# Side-chain swaps in a minibinder against a NodB homology domain

A tyrosine in one of the target's helices stood out at this site, because both helices of the starting minibinder leaned on it. The target was a NodB homology domain-containing protein from Bacteroidota, and the binder was 63 residues long. All structures and outcomes here were computed, and no affinity was measured.

Target sequence: MNKILLTFDVEEFDAAIEYGNNISLEEQLEVSTKGLLALQKMLDRLQVTSTIFTTGVYAMHNQSLIKELSLKHEIASHGMYHGSMDPKVDLAGSRKVLEEITGQTITGFRMARMMPIEEEDILKAGYVYNSSLNPTYIPGRYNHLDKPMTPFFENGVLNIPASVSPTLRIPLFWLAFKNFPLPLFKMLSLNALQENGFLNIYFHPWEFTDLSAYKMPGYVKKFSKGLLLERLETYLSWLKDKGEFITMNEYAKIFQ

Starting binder: MTKKEKLVLYILKHRSYFFKILDYFKKHDHDGGAAEKKTEDMFEKFERMTKELERMMEDVRNS

This is the structural model for those sequences.
């Protein structure tokens, strides 16, 4: 059965700072929480499970919500802070915070902005899988055309890449979802699901809010007034009969 | 070229232009209103390309 790994990166909304906004930590957390609550309602309507990569700082400020989500979704680590990473402290620290909040073992990690991080540090912190690789070329960010498009072990860590289209490696990520025609995204993502046996796609809860007050590029803010969540619900409703929605830690067990 | 072949080439052109916008913004990131204006002008062109791509996809579906 083809496996669908629906994932969300839950973090303080520091993307606004990248674009020159002055936004307090409190407001950053409020934006992400508004989006996460709306998302939770939509996922409940569809009865689909997902994997939520959350920063430790977000979870510490939203413990009841993260605990509630952990009953139906996988909770995994997005590091301690979205804007910084000390691998010797933050990998283990975020894992511990999330285990205390959820009462569950935390097995997975995704690095902020899909940036590189040493797999040895991930392994030493006790994680089983790493989903920090987008195996494509994003100008100005990274070039990973030489990396596998499917799960692989490297240095004792299972790497589960974000999905790309099979031949051309067109990334099937949050910016493509909102900026490409939906029929194109459907076609490319179905091809990836069928060719690779899995589809790993990711979004951010802050995208599901009204971003009109923030100085950000049009391609970041597209569909910001609740329309993106409606678009996602339409897409996921179509996707439900194309494969099985499972959590990433359940998927990782296939390779153990 | 067939309609499907033209569509494939336009998908690549559309994707390449989007990446050109991302690259431009990253190279000039956060450093002024002129860079922001240029980025938004490029995005407006990209949105016109998106509409054309939608039309081409519909044309292929109806053939």
């Amino acid at each position: 059965m083809n496996k669908i790994l629906l994932t969300f990166d839950v973090e303080e909304f520091d993307a606004a700072i990248e674009y020159g906004n002055n936004i307090s930590l409190e407001e950053q957390l409020e934006v992400s929480t508004k989006g996460l609550l709306a998302l939770q309602k939509m996922l409940d309507r569809l009865q689909v499970t997902s994997t939520i990569f959350t920063t430790g700082v977000y979870a510490m400020h939203n413990q009841s919500l993260i605990k509630e989500l952990s009953l139906k979704h996988e909770i995994a680590s997005h590091g301690m802070y979205h804007g910084s990473m000390d691998p010797k402290v933050d990998l283990a620290g975020s894992r511990k915070v999330l285990e205390e909040i959820t009462g569950q073992t935390i097995t997975g990690f995704r690095m902020a902005r899909m940036m590189p991080i040493e797999e040895e540090d991930i392994l030493k912190a006790g994680y089983v899988y790493n989903s920090s690789l987008n195996p494509t070329y994003i100008p100005g960010r990274y070039n990973h055309l030489d990396k596998p498009m499917t799960p692989f072990f490297e240095n004792g860590v299972l790497n589960i890449p974000a999905s790309v289209s099979p031949t051309l490696r067109i990334p099937l990520f949050w910016l493509a979802f909102k900026n490409f025609p939906l029929p194109l995204f459907k076609m490319l993502s179905l091809n990836a699901l069928q060719e690779n046996g899995f589809l790993n796609i990711y979004f951010h809860p802050w995208e599901f809010t009204d971003l009109s007050a923030y100085k950000m590029p049009g391609y970041v803010k597209k569909f910001s007034k609740g329309l993106l969540l409606e678009r996602l619900e339409t897409y996921l409703s179509w996707l439900k009969d194309k494969g099985e929605f499972i959590t990433m830690n359940e998927y990782a067990k296939i390779f153990q | 070229m067939t309609k499907k072949e033209k569509l494939v080439l336009y998908i690549l052109k559309h994707r390449s232009y989007f990446f050109k916008i991302l690259d431009y913004f990253k190279k000039h990131d956060h450093d002024g209103g002129a860079a922001e204006k240029k980025t938004e002008d490029m995005f407006e062109k990209f949105e016109r390309m998106t509409k054309e791509l939608e039309r081409m996809m519909e044309d292929v579906r109806n053939s």

That tyrosine, target Y219, met F18, I21 and L22 from binder helix 1 and F43 from helix 2. The binder also covered a largely nonpolar target stretch from N179 to L184 and loop residues including P139 and P171. Each trial was built on and compared with the best design so far, called the template.

## Trial 1: E to Y at position 40

Swapping E to Y at position 40 made predicted binding far weaker. In helix 2, E40 had hydrogen-bonded to the backbone of target G218, and a bulky ring may have been unable to replace that link. The variant could not be placed reliably on the target.

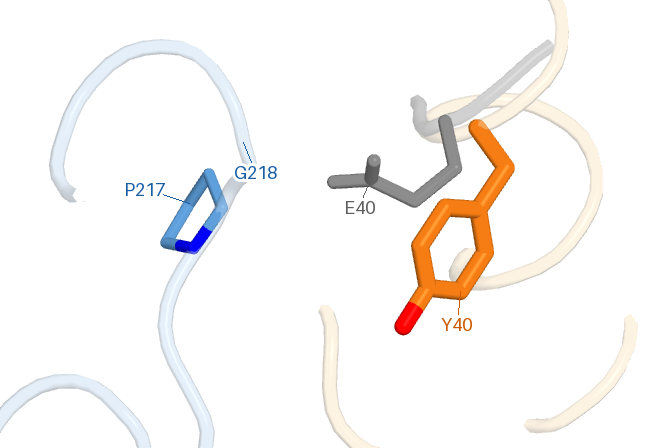
E (gray) to Y (orange) at position 40, laid onto the template's pose, with target P217 and G218 in blue. These views use one predicted model apiece and draw its polar contacts as dashes; the text follows the consensus of the predictions, so the two can differ.

## Trial 2: H to S at position 14, E to Q at position 47

Together, H to S at position 14 and E to Q at position 47 ranked far worse. H14 in helix 1 had rested on target F180, while E47 in helix 2 had formed a salt bridge with target K222. The swaps removed a ring and a charge, but neither was tested alone, and the variant's binding position was uncertain.

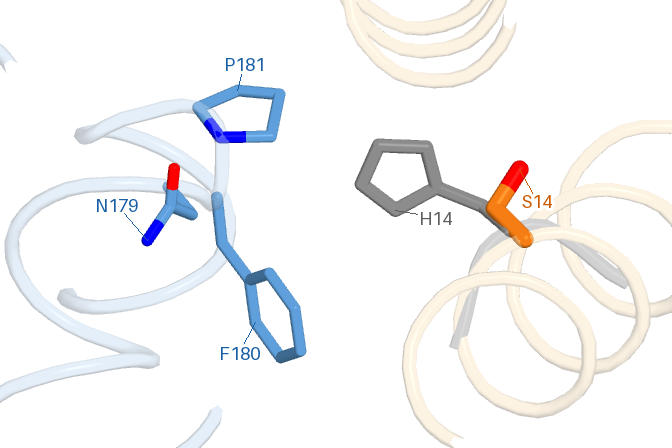
H to S at position 14, overlaid on the template's pose near target N179, F180 and P181.

## Trial 3: D to M at position 29

Predicted affinity increased greatly with D to M at position 29. In the binder's loop, aspartate had lacked a steady partner, whereas methionine lay against target E18 and Y19. It probably helped by covering the tyrosine ring and removing a negative charge near the glutamate. Although binder K26 lost its packing against target G140, this variant became the template.

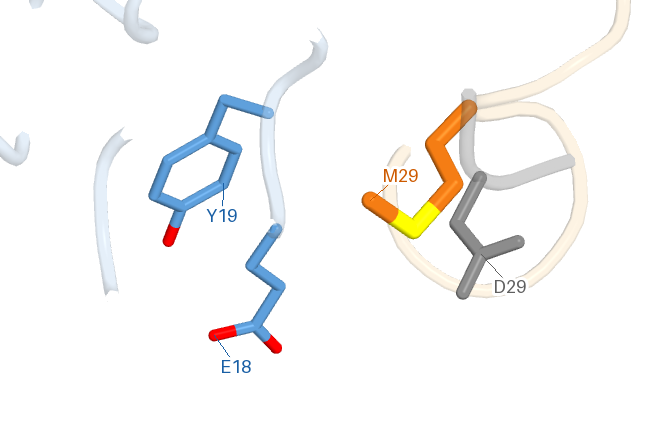
D to M at position 29, with target E18 and Y19.

## Trial 4: L to F at position 53

The swap of L to F at position 53 was expected to reduce affinity sharply. L53 in helix 2 had sat against target P181, and no dependable arrangement emerged with phenylalanine. The larger, stiffer side chain may have fitted poorly beside the proline.

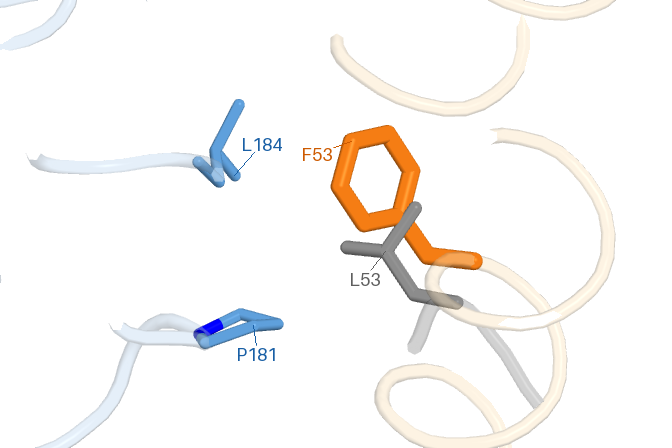
L to F at position 53, with target P181 and L184.

## Trial 5: F to R at position 18

With F to R at position 18, the design ranked far worse. F18 had reached from helix 1 to target L175, N179 and Y219. The variant had no clear binding position, plausibly because arginine brought a charge into a largely nonpolar patch.

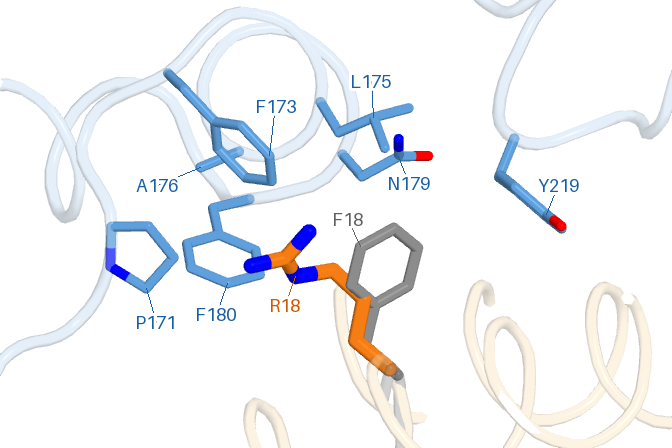
F to R at position 18, laid onto the template's pose among target L175, N179, F180 and Y219.

## Trial 6: F to Y at position 43

Predicted affinity was essentially unchanged by F to Y at position 43. The helix 2 ring stayed against target G218 and Y219 and gained a hydrogen bond to target N179. That bond may only have repaid the cost of taking the hydroxyl out of water. The template kept F43.

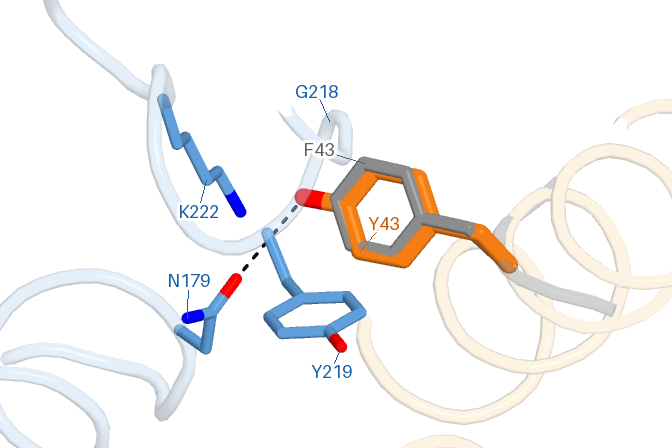
F to Y at position 43, with target N179, G218 and Y219.

## Trial 7: F to N at position 46

Predicted binding became much weaker after F to N at position 46. F46 in helix 2 had covered target N179 and F180. The small, polar asparagine probably offered too little surface there, although the modelled complex was too uncertain to show its contacts.

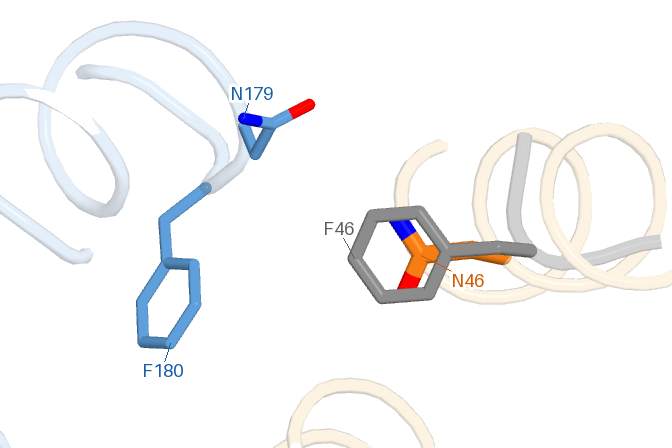
F to N at position 46, with target N179 and F180.

## Trial 8: F to L at position 19

Changing F to L at position 19 decreased predicted affinity steeply. The helix 1 phenylalanine had spanned target I138, P139 and P171, while leucine reached only P139. Aromatic rings often stack well on prolines, which may have mattered in this template.

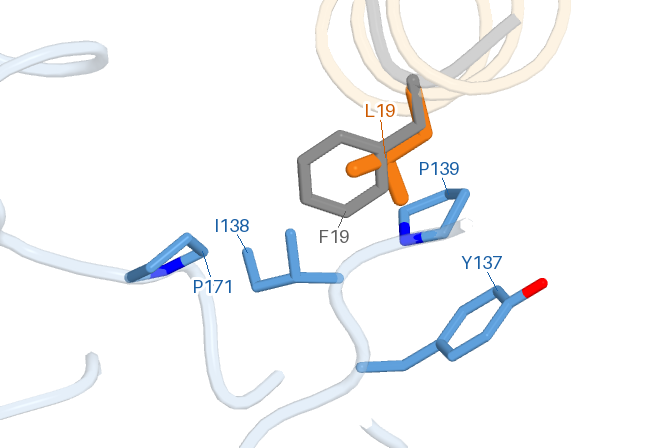
F to L at position 19, with target I138, P139 and P171.

## Trial 9: F to Y at position 19

The variant with F to Y at position 19 ranked about level with the template, so F19 stayed. Like leucine, tyrosine kept only target P139, so lost contacts alone could not explain the previous result. Elsewhere, binder R15 gained a hydrogen bond to the backbone of target L168 and binder K26 regained target G140, while binder F46 lost target F180. The gains or the retained ring may have compensated.

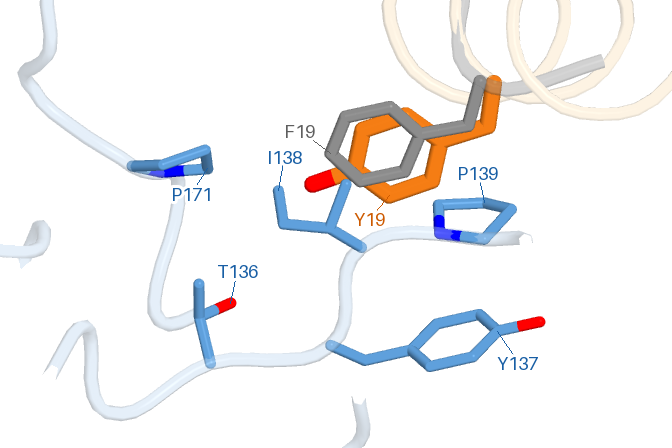
F to Y at position 19, with target Y137, I138, P139 and P171.

## Trial 10: M to D at position 57

A large decrease in predicted affinity followed M to D at position 57. Near the end of helix 2, methionine had lain across target P183 and L184. A short, charged aspartate was presumably a poor match for that greasy surface, and the variant found no trustworthy placement.

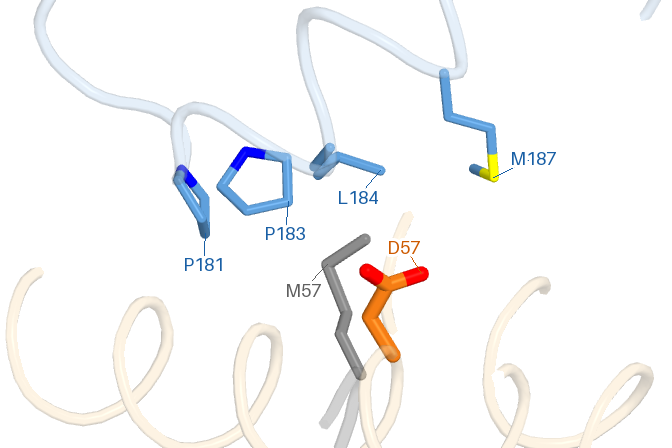
M to D at position 57, with target P183 and L184.

## Trial 11: H to Y at position 14

Swapping H to Y at position 14 was expected to reduce affinity greatly. Tyrosine kept histidine's contact with target F180, added P181 and hydrogen-bonded to the backbone of N179. However, binder F18 lost target Y219, so the larger ring may have gained locally while disturbing more valuable packing.

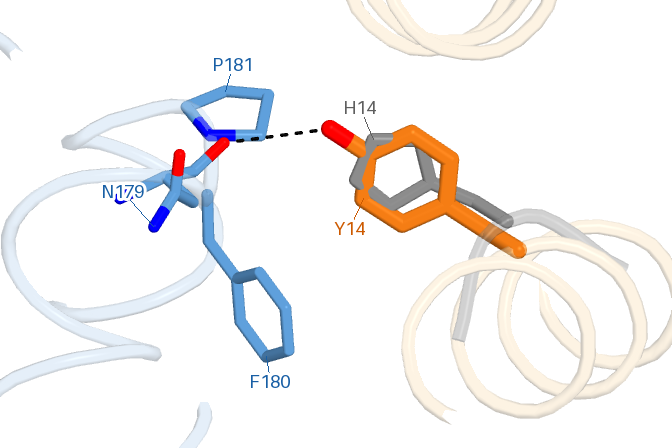
H to Y at position 14, with target N179, F180 and P181.

## Trial 12: F to H at position 46

Predicted binding was stronger with F to H at position 46, and the swap joined M29 in the template. Histidine only grazed target N179, where phenylalanine had covered N179 and F180, but binder E47 now packed against target K222. These contacts did not clearly explain the gain. Perhaps histidine suited the spot by being polar while keeping a ring, which asparagine lacked.

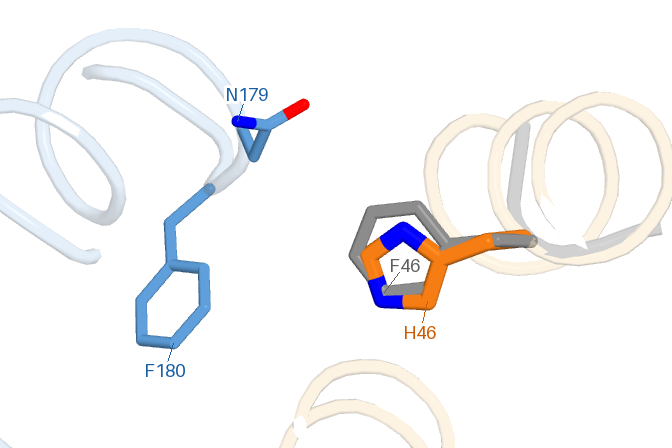
F to H at position 46, with target N179 and F180.

## Trial 13: F to D at position 25, E to K at position 52

The pairing of F to D at position 25 with E to K at position 52 was expected to enhance affinity, and both entered the template. F25 in helix 1 had touched target Y19 and P217. Aspartate instead lay against target Y19 and Y219 and hydrogen-bonded to both, as suits a carboxylate facing tyrosine hydroxyls. Binder F43 also reached target K222, and binder K26 no longer sat near the like charge of target R141.

Position 52 in helix 2 had no stable target contact before or after. D25 therefore seemed the likelier contributor, but the swaps were never separated.

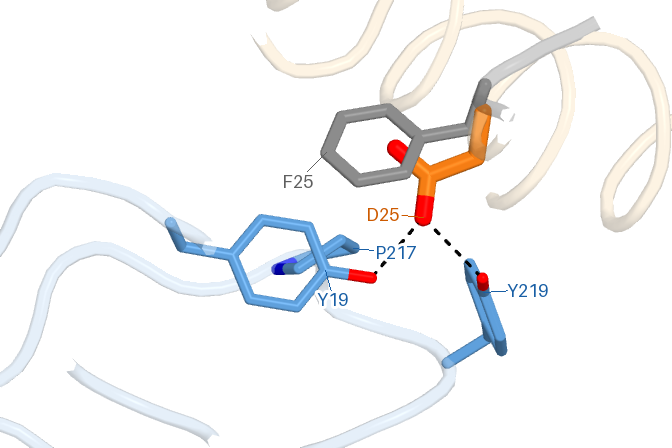
F to D at position 25, with target Y19, P217 and Y219.

## Trial 14: K to E at position 26

Predicted affinity held roughly steady with K to E at position 26. The helix 1 lysine had only brushed target G140, whereas glutamate settled against it and formed a salt bridge with target R141. Competition from water may have left that ion pair worth little. K26 was retained.

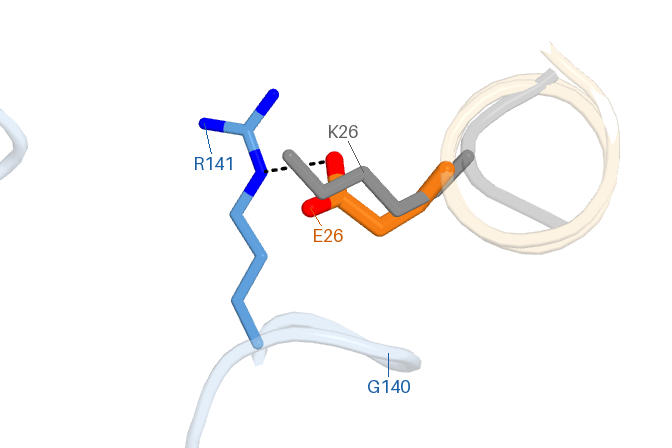
K to E at position 26, with target G140 and R141.

## Trial 15: H to W at position 14, F to T at position 18

Combining H to W at position 14 with F to T at position 18 made predicted binding far weaker. Tryptophan kept target F180 and added L184, but threonine held none of F18's contacts with target L175, N179, F180 and Y219. Binder I11 also lost target L184, and binder F19 lost target P171. Either the missing ring at 18 or the extra bulk at 14 could have been responsible.

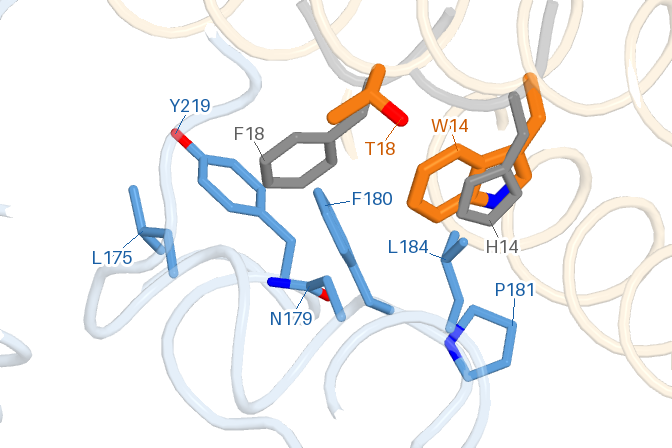
H to W at position 14 and F to T at position 18, with target L175, F180, L184 and Y219.

## Trial 16: F to L at position 19, D to H at position 23

With F to L at position 19 and D to H at position 23, the design ranked about the same, leaving the template unchanged. Both helix 1 positions still touched target P139, but position 19 lost target P171 and binder F18 lost target Y219. The contacts did not explain why leucine was tolerated here but costly in trial 8. H23 may have compensated, or the newer template may have depended less on F19.

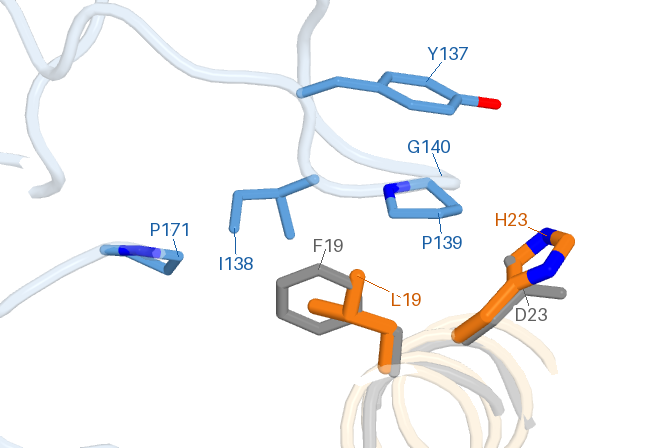
F to L at position 19 and D to H at position 23, with target I138, P139 and P171.

## The final template and the target's preferences

The best design came from trial 13 and ranked far better than the start, with a confidently predicted interface. It carried F to D at position 25, D to M at position 29, F to H at position 46 and E to K at position 52.

Final binder: MTKKEKLVLYILKHRSYFFKILDYDKKHMHDGGAAEKKTEDMFEKHERMTKKLERMMEDVRNS

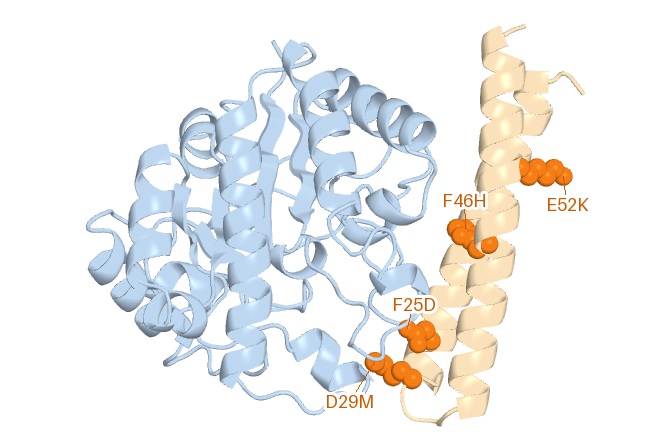
The final complex, with the target in pale blue, the binder in pale orange and the side chains that differ from the start as orange spheres.

The predictions favored a nonpolar core, with binder F18 against target L175, F180 and Y219, L53 on target P181, and M57 on target P183 and L184. Either F or Y served at binder positions 19 and 43, and histidine was the best residue tried at 14 and 46. Around target Y19, they favored methionine at 29 and a hydrogen-bonding aspartate at 25, the latter tested only alongside K52. Glutamates at 40 and 47 supplied polar links to target G218 and K222, though 47 was never varied alone.

The predictions argued against arginine at 18, aspartate at 57, asparagine at 46 and larger rings at 14, 40 or 53, and they made leucine at 19 a risk. An extra hydrogen bond or salt bridge did not by itself ensure stronger predicted binding.